User: A glutamate sits among hydrophobic side chains on a helix of the target, hydroxymyristoyl-ACP dehydratase from Desulfosarcina. What does a nanobody need to bind there?

The target sequence is: MWYEMKIRTMPDSTDRVAEATIAPDSPWFDGHFPNQPVLPGIAQLEMVFDLIRRYASRPLRIAEVSRVRFKRMIVPEDRVTIVATPRPANANVYTFRLEKADGLVTTGTMTVETTTEETDN

The starting nanobody is: QVQLVEYGGGSVQAGGYLRLSCVASGSISSISYMGWYRQAPGKERELVASIIVPSLIDYADSVKGRFTISRDNAKNTVYLQMNSLKPEDTAVYYCAAYSRRRGPSFYWGQGTQVTVSS

Predicted structure:
């Protein structure tokens, strides 16, 4: 099991919000690290992208990731809240953050674009 | 399946340089991450440098300014240029890749030894 994501409905906001938990046996912990499992940065970015593309009617790809700060570690069984907010001037650009109960985990900006080429779908 | 092979390890004196390469083969069309890790004797494996497609590069603090990661997508190869090498850089260096094809997968190379002598 890689992870489980539950979308939270936000009717009065443009924020896209989800909650995720990552089980101790998730393949994302493979090699990261023996005796000290830590969720790698790529897995965090994949969760953000999964949230963003959940609302897309066409295939997307990541065009750019910028200003990423990894502040706290995510370990097995942490409950993580993922927030992605489209910029008003360009709905393909999202600011994002990941949070857990004791504070901010990661922040950044992700730009997506529609694709006509083969994707990971 | 993705297979990774590291090249370029060896022995150098402190202050020297090495360039590692990691060639990816197999089902590589969806690789979105490649990185270098290292494990010194008696220590845990640690991230050295990574490149997340298309543009995010991350380095361990201990190597910033000395090591440079780059990727040649046409050759499915990631490089690690290691300058100003120190004895504490001595380790087995592993290449890793991440592919999102039909579910996430991490792949690891078998490693290459880097030894830096005083």
């Amino acid at each position: 099991m890689w992870y489980e994501m539950k979308i939270r409905t936000m009717p009065d906001s443009t924020d896209r919000v989800a909650e995720a938990t990552i089980a101790p046996d998730s393949p994302w912990f493979d090699g990261h690290f023996p005796n000290q499992p830590v969720l790698p940065g790529i897995a965090q970015l994949e969760m953000v992208f999964d949230l963003i593309r959940r609302y897309a009617s066409r295939p997307l790809r990541i065009a750019e990731v910028s200003r990423v700060r990894f502040k706290r570690m995510i370990v097995p069984e942490d409950r993580v809240t993922i927030v992605a907010t489209p910029r008003p001037a360009n709905a393909n650009v999202y600011t994002f953050r990941l949070e857990k109960a004791d504070g901010l985990v990661t922040t950044g900006t992700m730009t997506v674009e529609t694709t006509t080429e083969e994707t990971d779908n | 399946q993705v297979q990774l092979v590291e090249y370029g390890g060896g022995s150098v004196q402190a202050g020297g340089y090495l360039r590692l390469s990691c060639v990816a083969s197999g089902s590589i069309s969806s690789i979105s991450y490649m990185g270098w890790y290292r494990q010194a004797p008696g220590k845990e494996r640690e991230l050295v440098a990574s490149i997340i497609v298309p543009s995010l590069i991350d380095y361990a603090d201990s190597v910033k300014g000395r090591f440079t990661i780059s990727r040649d997508n046409a050759k499915n190869t990631v490089y690690l240029q290691m300058n100003s090498l120190k004895p504490e850089d001595t380790a087995v260096y592993y290449c890793a890749a991440y592919s999102r094809r039909r579910g996430p997968s991490f792949y690891w190379g078998q490693g290459t030894q880097v030894t830096v002598s005083s």

Reply: We can follow substitutions in the nanobody, comparing each design with the parent, the best one so far. All structures and outcomes here are computed predictions, and none comes from an assay. Numbering runs sequentially along each chain, without an antibody scheme.

User: What do Y to E at position 98 and R to L at position 100 do in CDR3?

Reply: The starting nanobody has no reliable placement, so neither old residue has known partners. Computed binding goes down. The design is also unplaced, leaving no contacts to explain why.

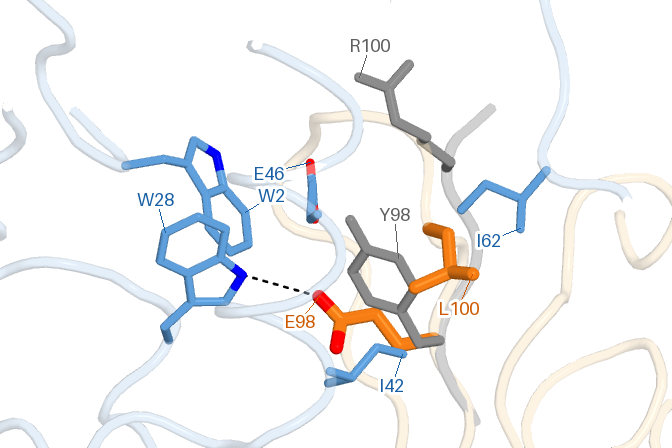
Y to E at position 98 and R to L at position 100 near target W28, I42 and E46, with old side chains gray, new ones orange and target residues blue. Dashes in these pictures mark polar contacts in a single prediction; the text follows the consensus of the predictions, so the two can differ.

User: And S to N at position 55, in CDR2?

Reply: The serine has no established contacts. Computed binding stays about level, the pose remains uncertain, and the parent is kept.

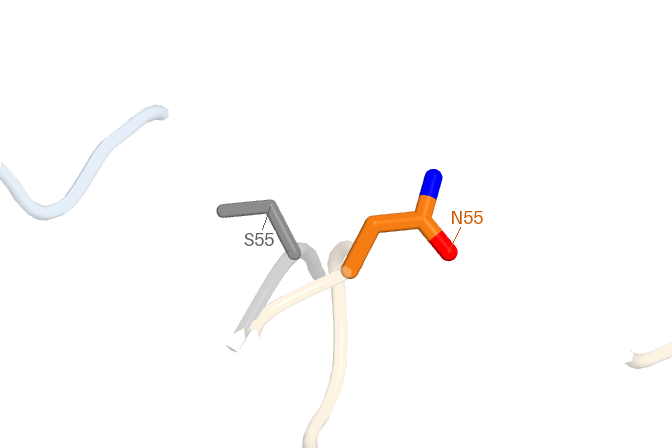
S to N at position 55, with no target residue close enough to draw.

User: What about S to W at position 105, in CDR3?

Reply: This serine's partners are also unknown. The design is predicted to bind worse, and the added aromatic bulk brings no dependable pose.

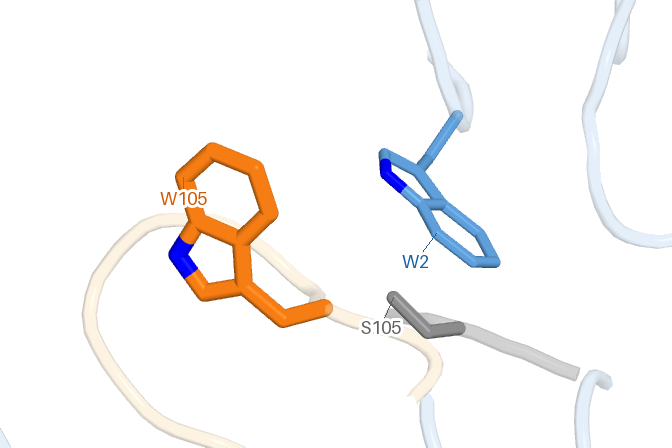
S to W at position 105, with target W2.

User: How does L to A at position 56 fare?

Reply: No contacts can be assigned to this CDR2 leucine. Trimming it is expected to hurt. Lost hydrophobic surface is one possibility, but there is no trustworthy structure to check.

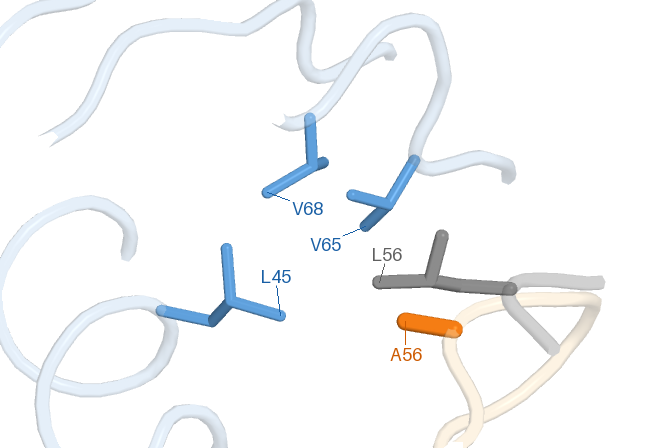
L to A at position 56, with target L45, V65 and V68.

User: Suppose the charge is reversed, with R to E at position 100?

Reply: The arginine has no settled partners in the parent. The design is predicted to bind more weakly. It too lacks a clear pose, so a preference for positive charge is only a guess.

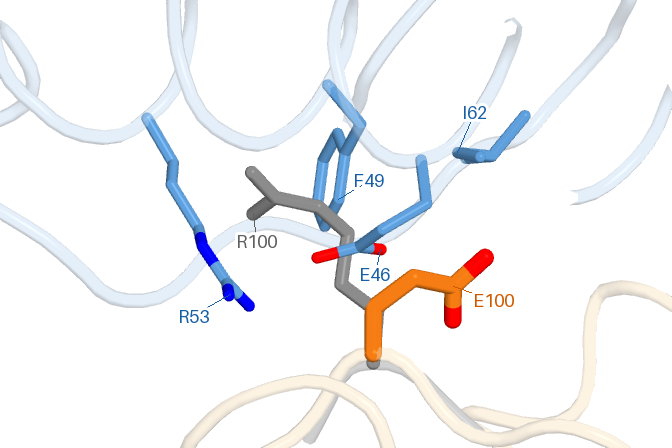
R to E at position 100, with target E46, F49 and R53.

User: What about S to R at position 32, in CDR1, with S to G at position 105?

Reply: Neither serine has defined contacts. The modelled interface improves, and this design becomes the parent. A credible pose appears, with binder R32 forming a salt bridge to target E46 and packing against F49 and N121, while binder G105 grazes target W2 and P27. Arginine plausibly suits an acid in greasy surroundings, having a charged tip on a long aliphatic stem, though either substitution could contribute.

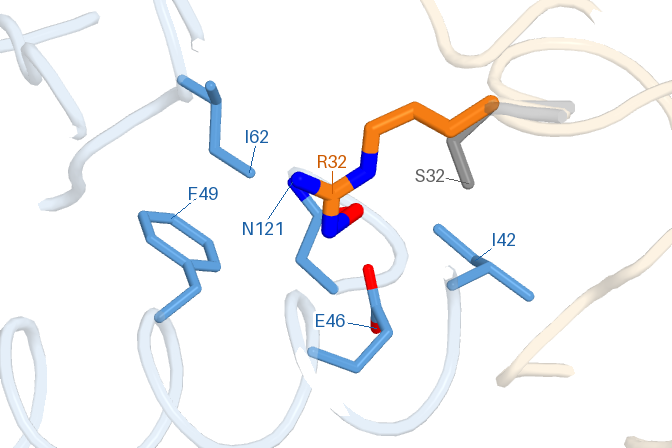
S to R at position 32, with target E46, F49 and N121.

User: Then Y to R at position 33, with S to T at position 55?

Reply: Binder Y33 rests on target I42, and binder S55 brushes target E64 and V65. Computed binding goes down sharply, and the pose is no longer dependable. A charge beside the hydrophobic isoleucine may be costly, but the threonine's share is unknown.

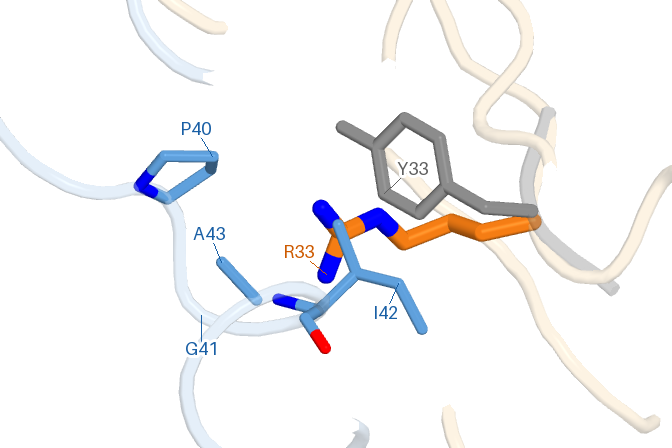
Y to R at position 33, overlaid on the parent's pose near target P40 and I42.

User: And R to V at position 32 alone?

Reply: The arginine pairs with target E46 and lies against F49 and N121. This design is predicted to bind worse. It has no reliable placement despite keeping binder G105, which suggests that the arginine matters in its own right. Valine has neither its reach nor its charge.

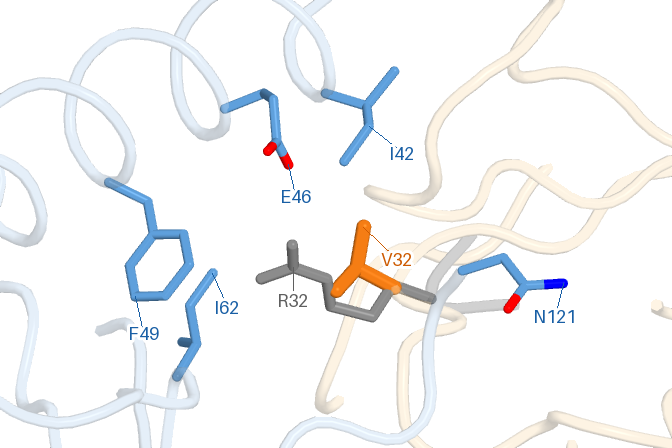
R to V at position 32, with target E46, F49 and N121.

User: What happens with P to V at position 54 and R to M at position 100?

Reply: Binder P54 sits against target A63. Binder R100 forms salt bridges with target E46 and D50 and touches W2, though it lies near the like-charged R53. The modelled interface deteriorates greatly, leaving no clear pose. Methionine cannot form salt bridges, and losing proline may loosen CDR2; either could be responsible.

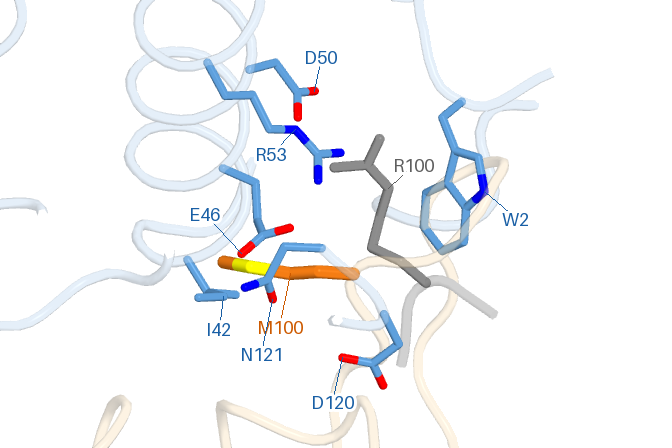
R to M at position 100, overlaid on the parent's pose near target E46, D50 and R53.

User: How about Y to D at position 98 with G to P at position 105?

Reply: Binder Y98 packs against target W2, W28, I42 and E46, hydrogen bonding to W28 and E46. Binder G105 only skims target W2 and P27. The pair is expected to hurt badly, and the pose becomes uncertain. Aspartate may be repelled by target E46, while proline may force an unsuitable loop shape.

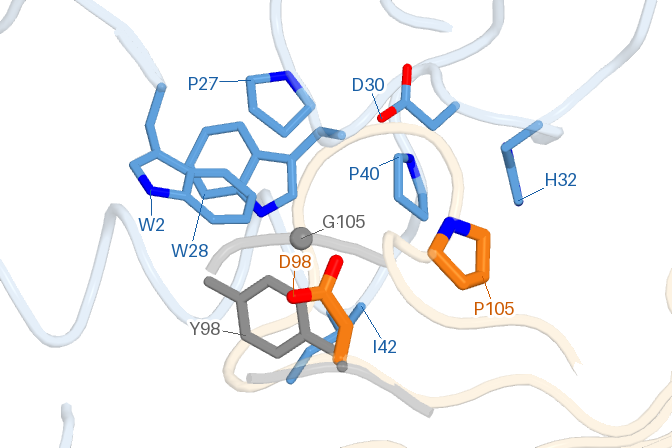
Y to D at position 98 and G to P at position 105, overlaid on the parent's pose near target W2, W28 and I42.

User: What does I to Y at position 52 do?

Reply: This CDR2 isoleucine contacts target I42 and L45. The design is predicted to bind more tightly and becomes the parent. Tyrosine keeps those partners, reaches target I62 and V65, and both packs against and hydrogen bonds to E46. Its ring probably covers the hydrophobic patch while its hydroxyl satisfies the acid, outweighing a new approach of binder R32 to the positive target R53.

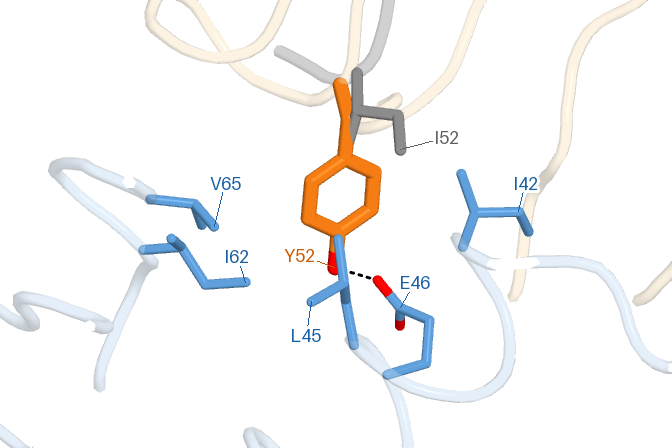
I to Y at position 52, with target I42, L45, E46, I62 and V65.

User: And R to S at position 32 with F to I at position 106?

Reply: Binder R32 now has salt bridges to target E46 and D120 and packs against F49 and I62. Binder F106, in CDR3, lies against target W28, H32, P40 and I42. Computed binding goes down steeply, with no convincing pose. Lost charge pairing probably contributes, and isoleucine's branching near the backbone may fit poorly.

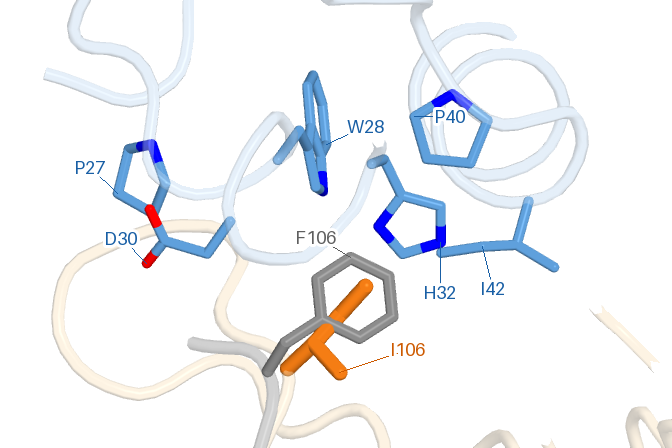
F to I at position 106, overlaid on the parent's pose near target W28, H32 and P40.

User: What about Y to K at position 33 and F to R at position 106?

Reply: Both old rings touch target I42, and the phenylalanine also meets target W28, H32 and P40. The design is predicted to bind far more weakly and cannot be placed reliably. Charges probably suit this largely nonpolar surface poorly, though the two effects cannot be separated.

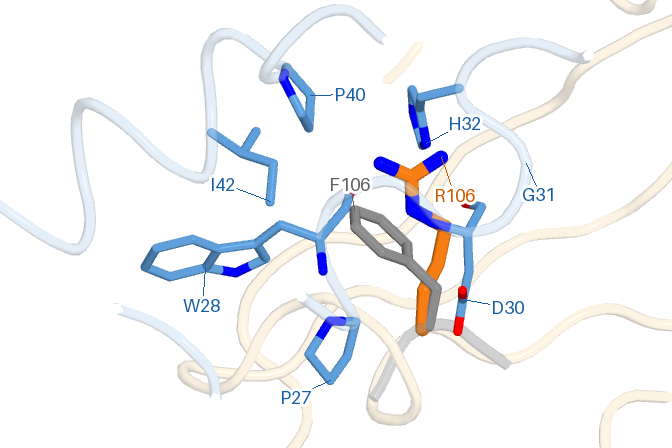
F to R at position 106, overlaid on the parent's pose near target W28, H32 and I42.

User: What if R to S at position 32 comes with S to T at position 55?

Reply: The arginine bridges target E46 and D120, and binder S55 hydrogen bonds to the backbone of target V65. The modelled interface deteriorates. The new serine hydrogen bonds to target E46, but the threonine merely grazes V65. The pose shifts, adding some contacts while binder Y52 leaves target V65 and binder Y98 loses target I42 and its hydrogen bond to W28. The gains apparently fail to cover those losses.

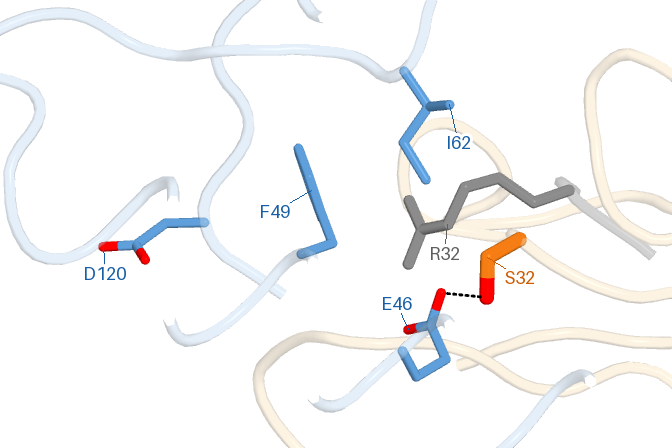
R to S at position 32, with target E46, F49 and D120.

User: And R to W at position 32?

Reply: Besides its salt bridges, the arginine packs against target F49 and I62. Replacing it is expected to hurt. Tryptophan contacts target I42, L45, E46 and I62, but the pose moves, and binder Y52 loses its packing against target E46 and V65. With valine and serine also faring poorly, charge and reach seem to matter more here than bulk.

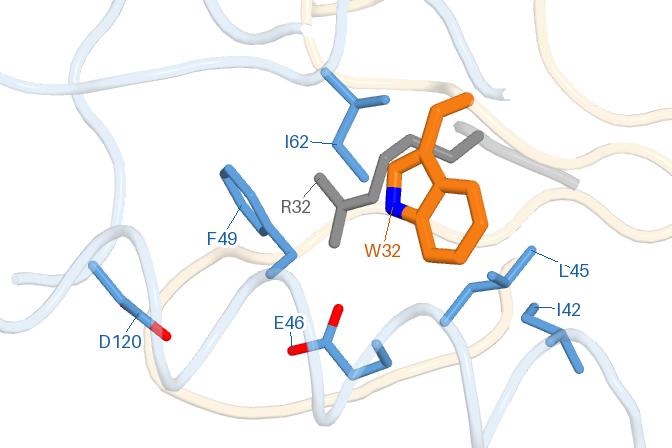
R to W at position 32, with target I42, L45, E46 and I62.

User: What comes of R to G at position 102 with F to L at position 106?

Reply: Binder R102 has no lasting target contact, while binder F106 touches target W28, H32, P40 and I42. Computed binding goes up greatly, making this the parent. The glycine has no steady partner either, and leucine keeps only target W28 and H32. In the binder's framework, Y37 gains packing against target F33 but loses a hydrogen bond to H32, and R45 bonds to the backbone of target G31. Binder R32 leaves target F49 and R53 and bonds to the backbone of D120. A smaller side chain or a more flexible CDR3 may let the framework settle, but neither substitution can take sole credit.

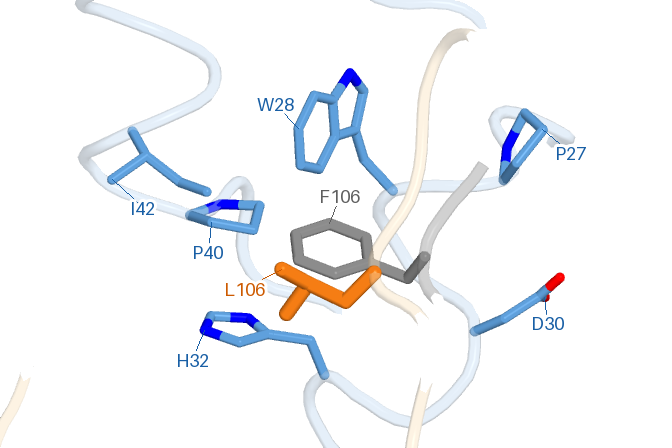
F to L at position 106, with target W28, H32, P40 and I42.

User: How do S to Y at position 30 and G to N at position 105 fare?

Reply: Binder S30, in CDR1, touches target T119, and binder G105 brushes target P27 and W28. The design is predicted to bind much worse. Tyrosine lies against target D120, and asparagine finds no steady partner. Binder R32 trades its backbone bond with target D120 for a salt bridge, and binder Y37 loses its packing against target H32 and F33. Either larger residue might unseat the framework.

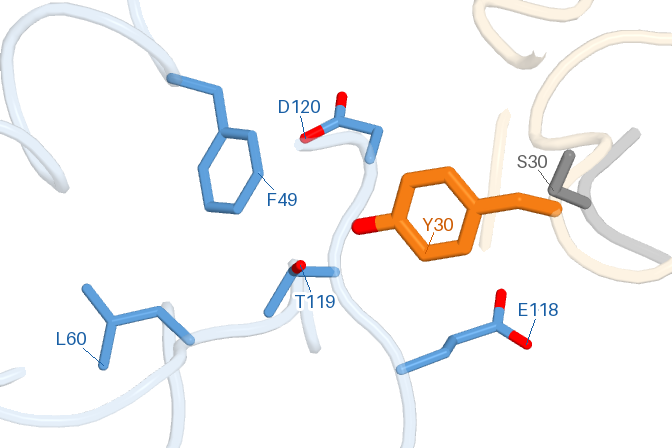
S to Y at position 30, with target F49, T119 and D120.

User: And L to W at position 106?

Reply: The leucine packs against target W28 and H32. The modelled interface deteriorates severely. Tryptophan keeps only target W28, binder Y37 again loses target H32 and F33, and binder R32 loses its backbone bond to target D120. The large ring probably keeps the framework from sitting against the target loop.

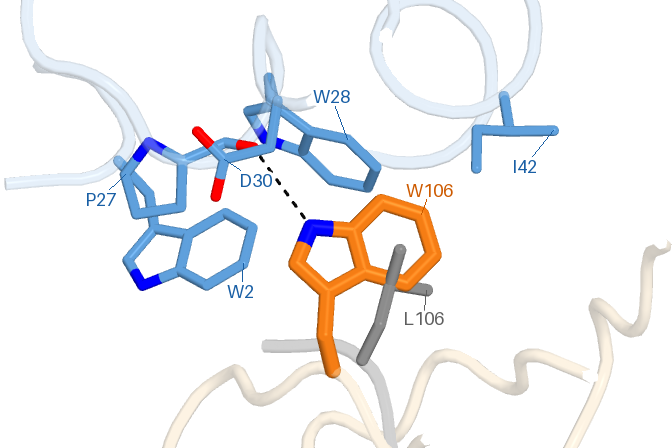
L to W at position 106, with target P27, W28 and I42.

User: Which design is best overall?

Reply: It carries S to R at position 32, I to Y at position 52, R to G at position 102, S to G at position 105 and F to L at position 106. It is predicted to bind far better than the start, with a confidently modelled interface.

Its sequence is: QVQLVEYGGGSVQAGGYLRLSCVASGSISSIRYMGWYRQAPGKERELVASIYVPSLIDYADSVKGRFTISRDNAKNTVYLQMNSLKPEDTAVYYCAAYSRRGGPGLYWGQGTQVTVSS

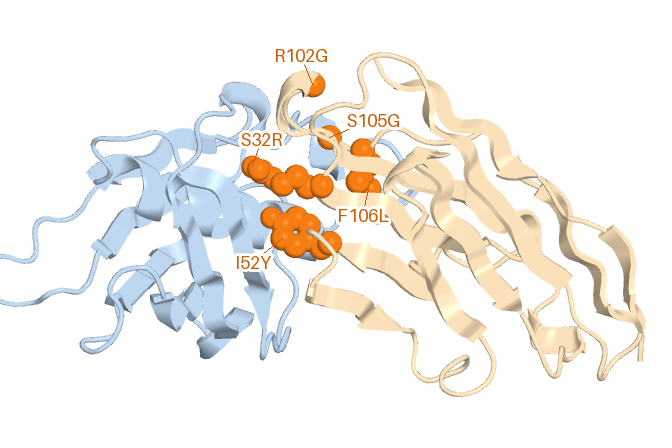
The final complex, with the target pale blue, the binder pale orange and side chains that differ from the start as orange spheres.

User: What does this target want from a binder?

Reply: The predictions favor surrounding target E46 with long positive side chains and tyrosines. Binder R32 and R100 form salt bridges to it, with R100 also reaching target D50. Binder Y52 and Y98 hydrogen bond to it while covering hydrophobic neighbors, including target I42, which binder Y33 also touches. Single substitutions support positions 32 and 52 most directly.

At the target loop containing W28, H32 and F33, the predictions favor a moderate hydrophobic residue such as leucine at binder position 106, with room for framework Y37, R45 and W108. Glycines at binder positions 102 and 105 fit, though neither is introduced alone.

They disfavor removing the arginine at binder position 32 or 100, and placing tryptophan at 105 or 106. On weaker evidence from paired substitutions, charges at binder positions 33, 98 and 106 are also best avoided.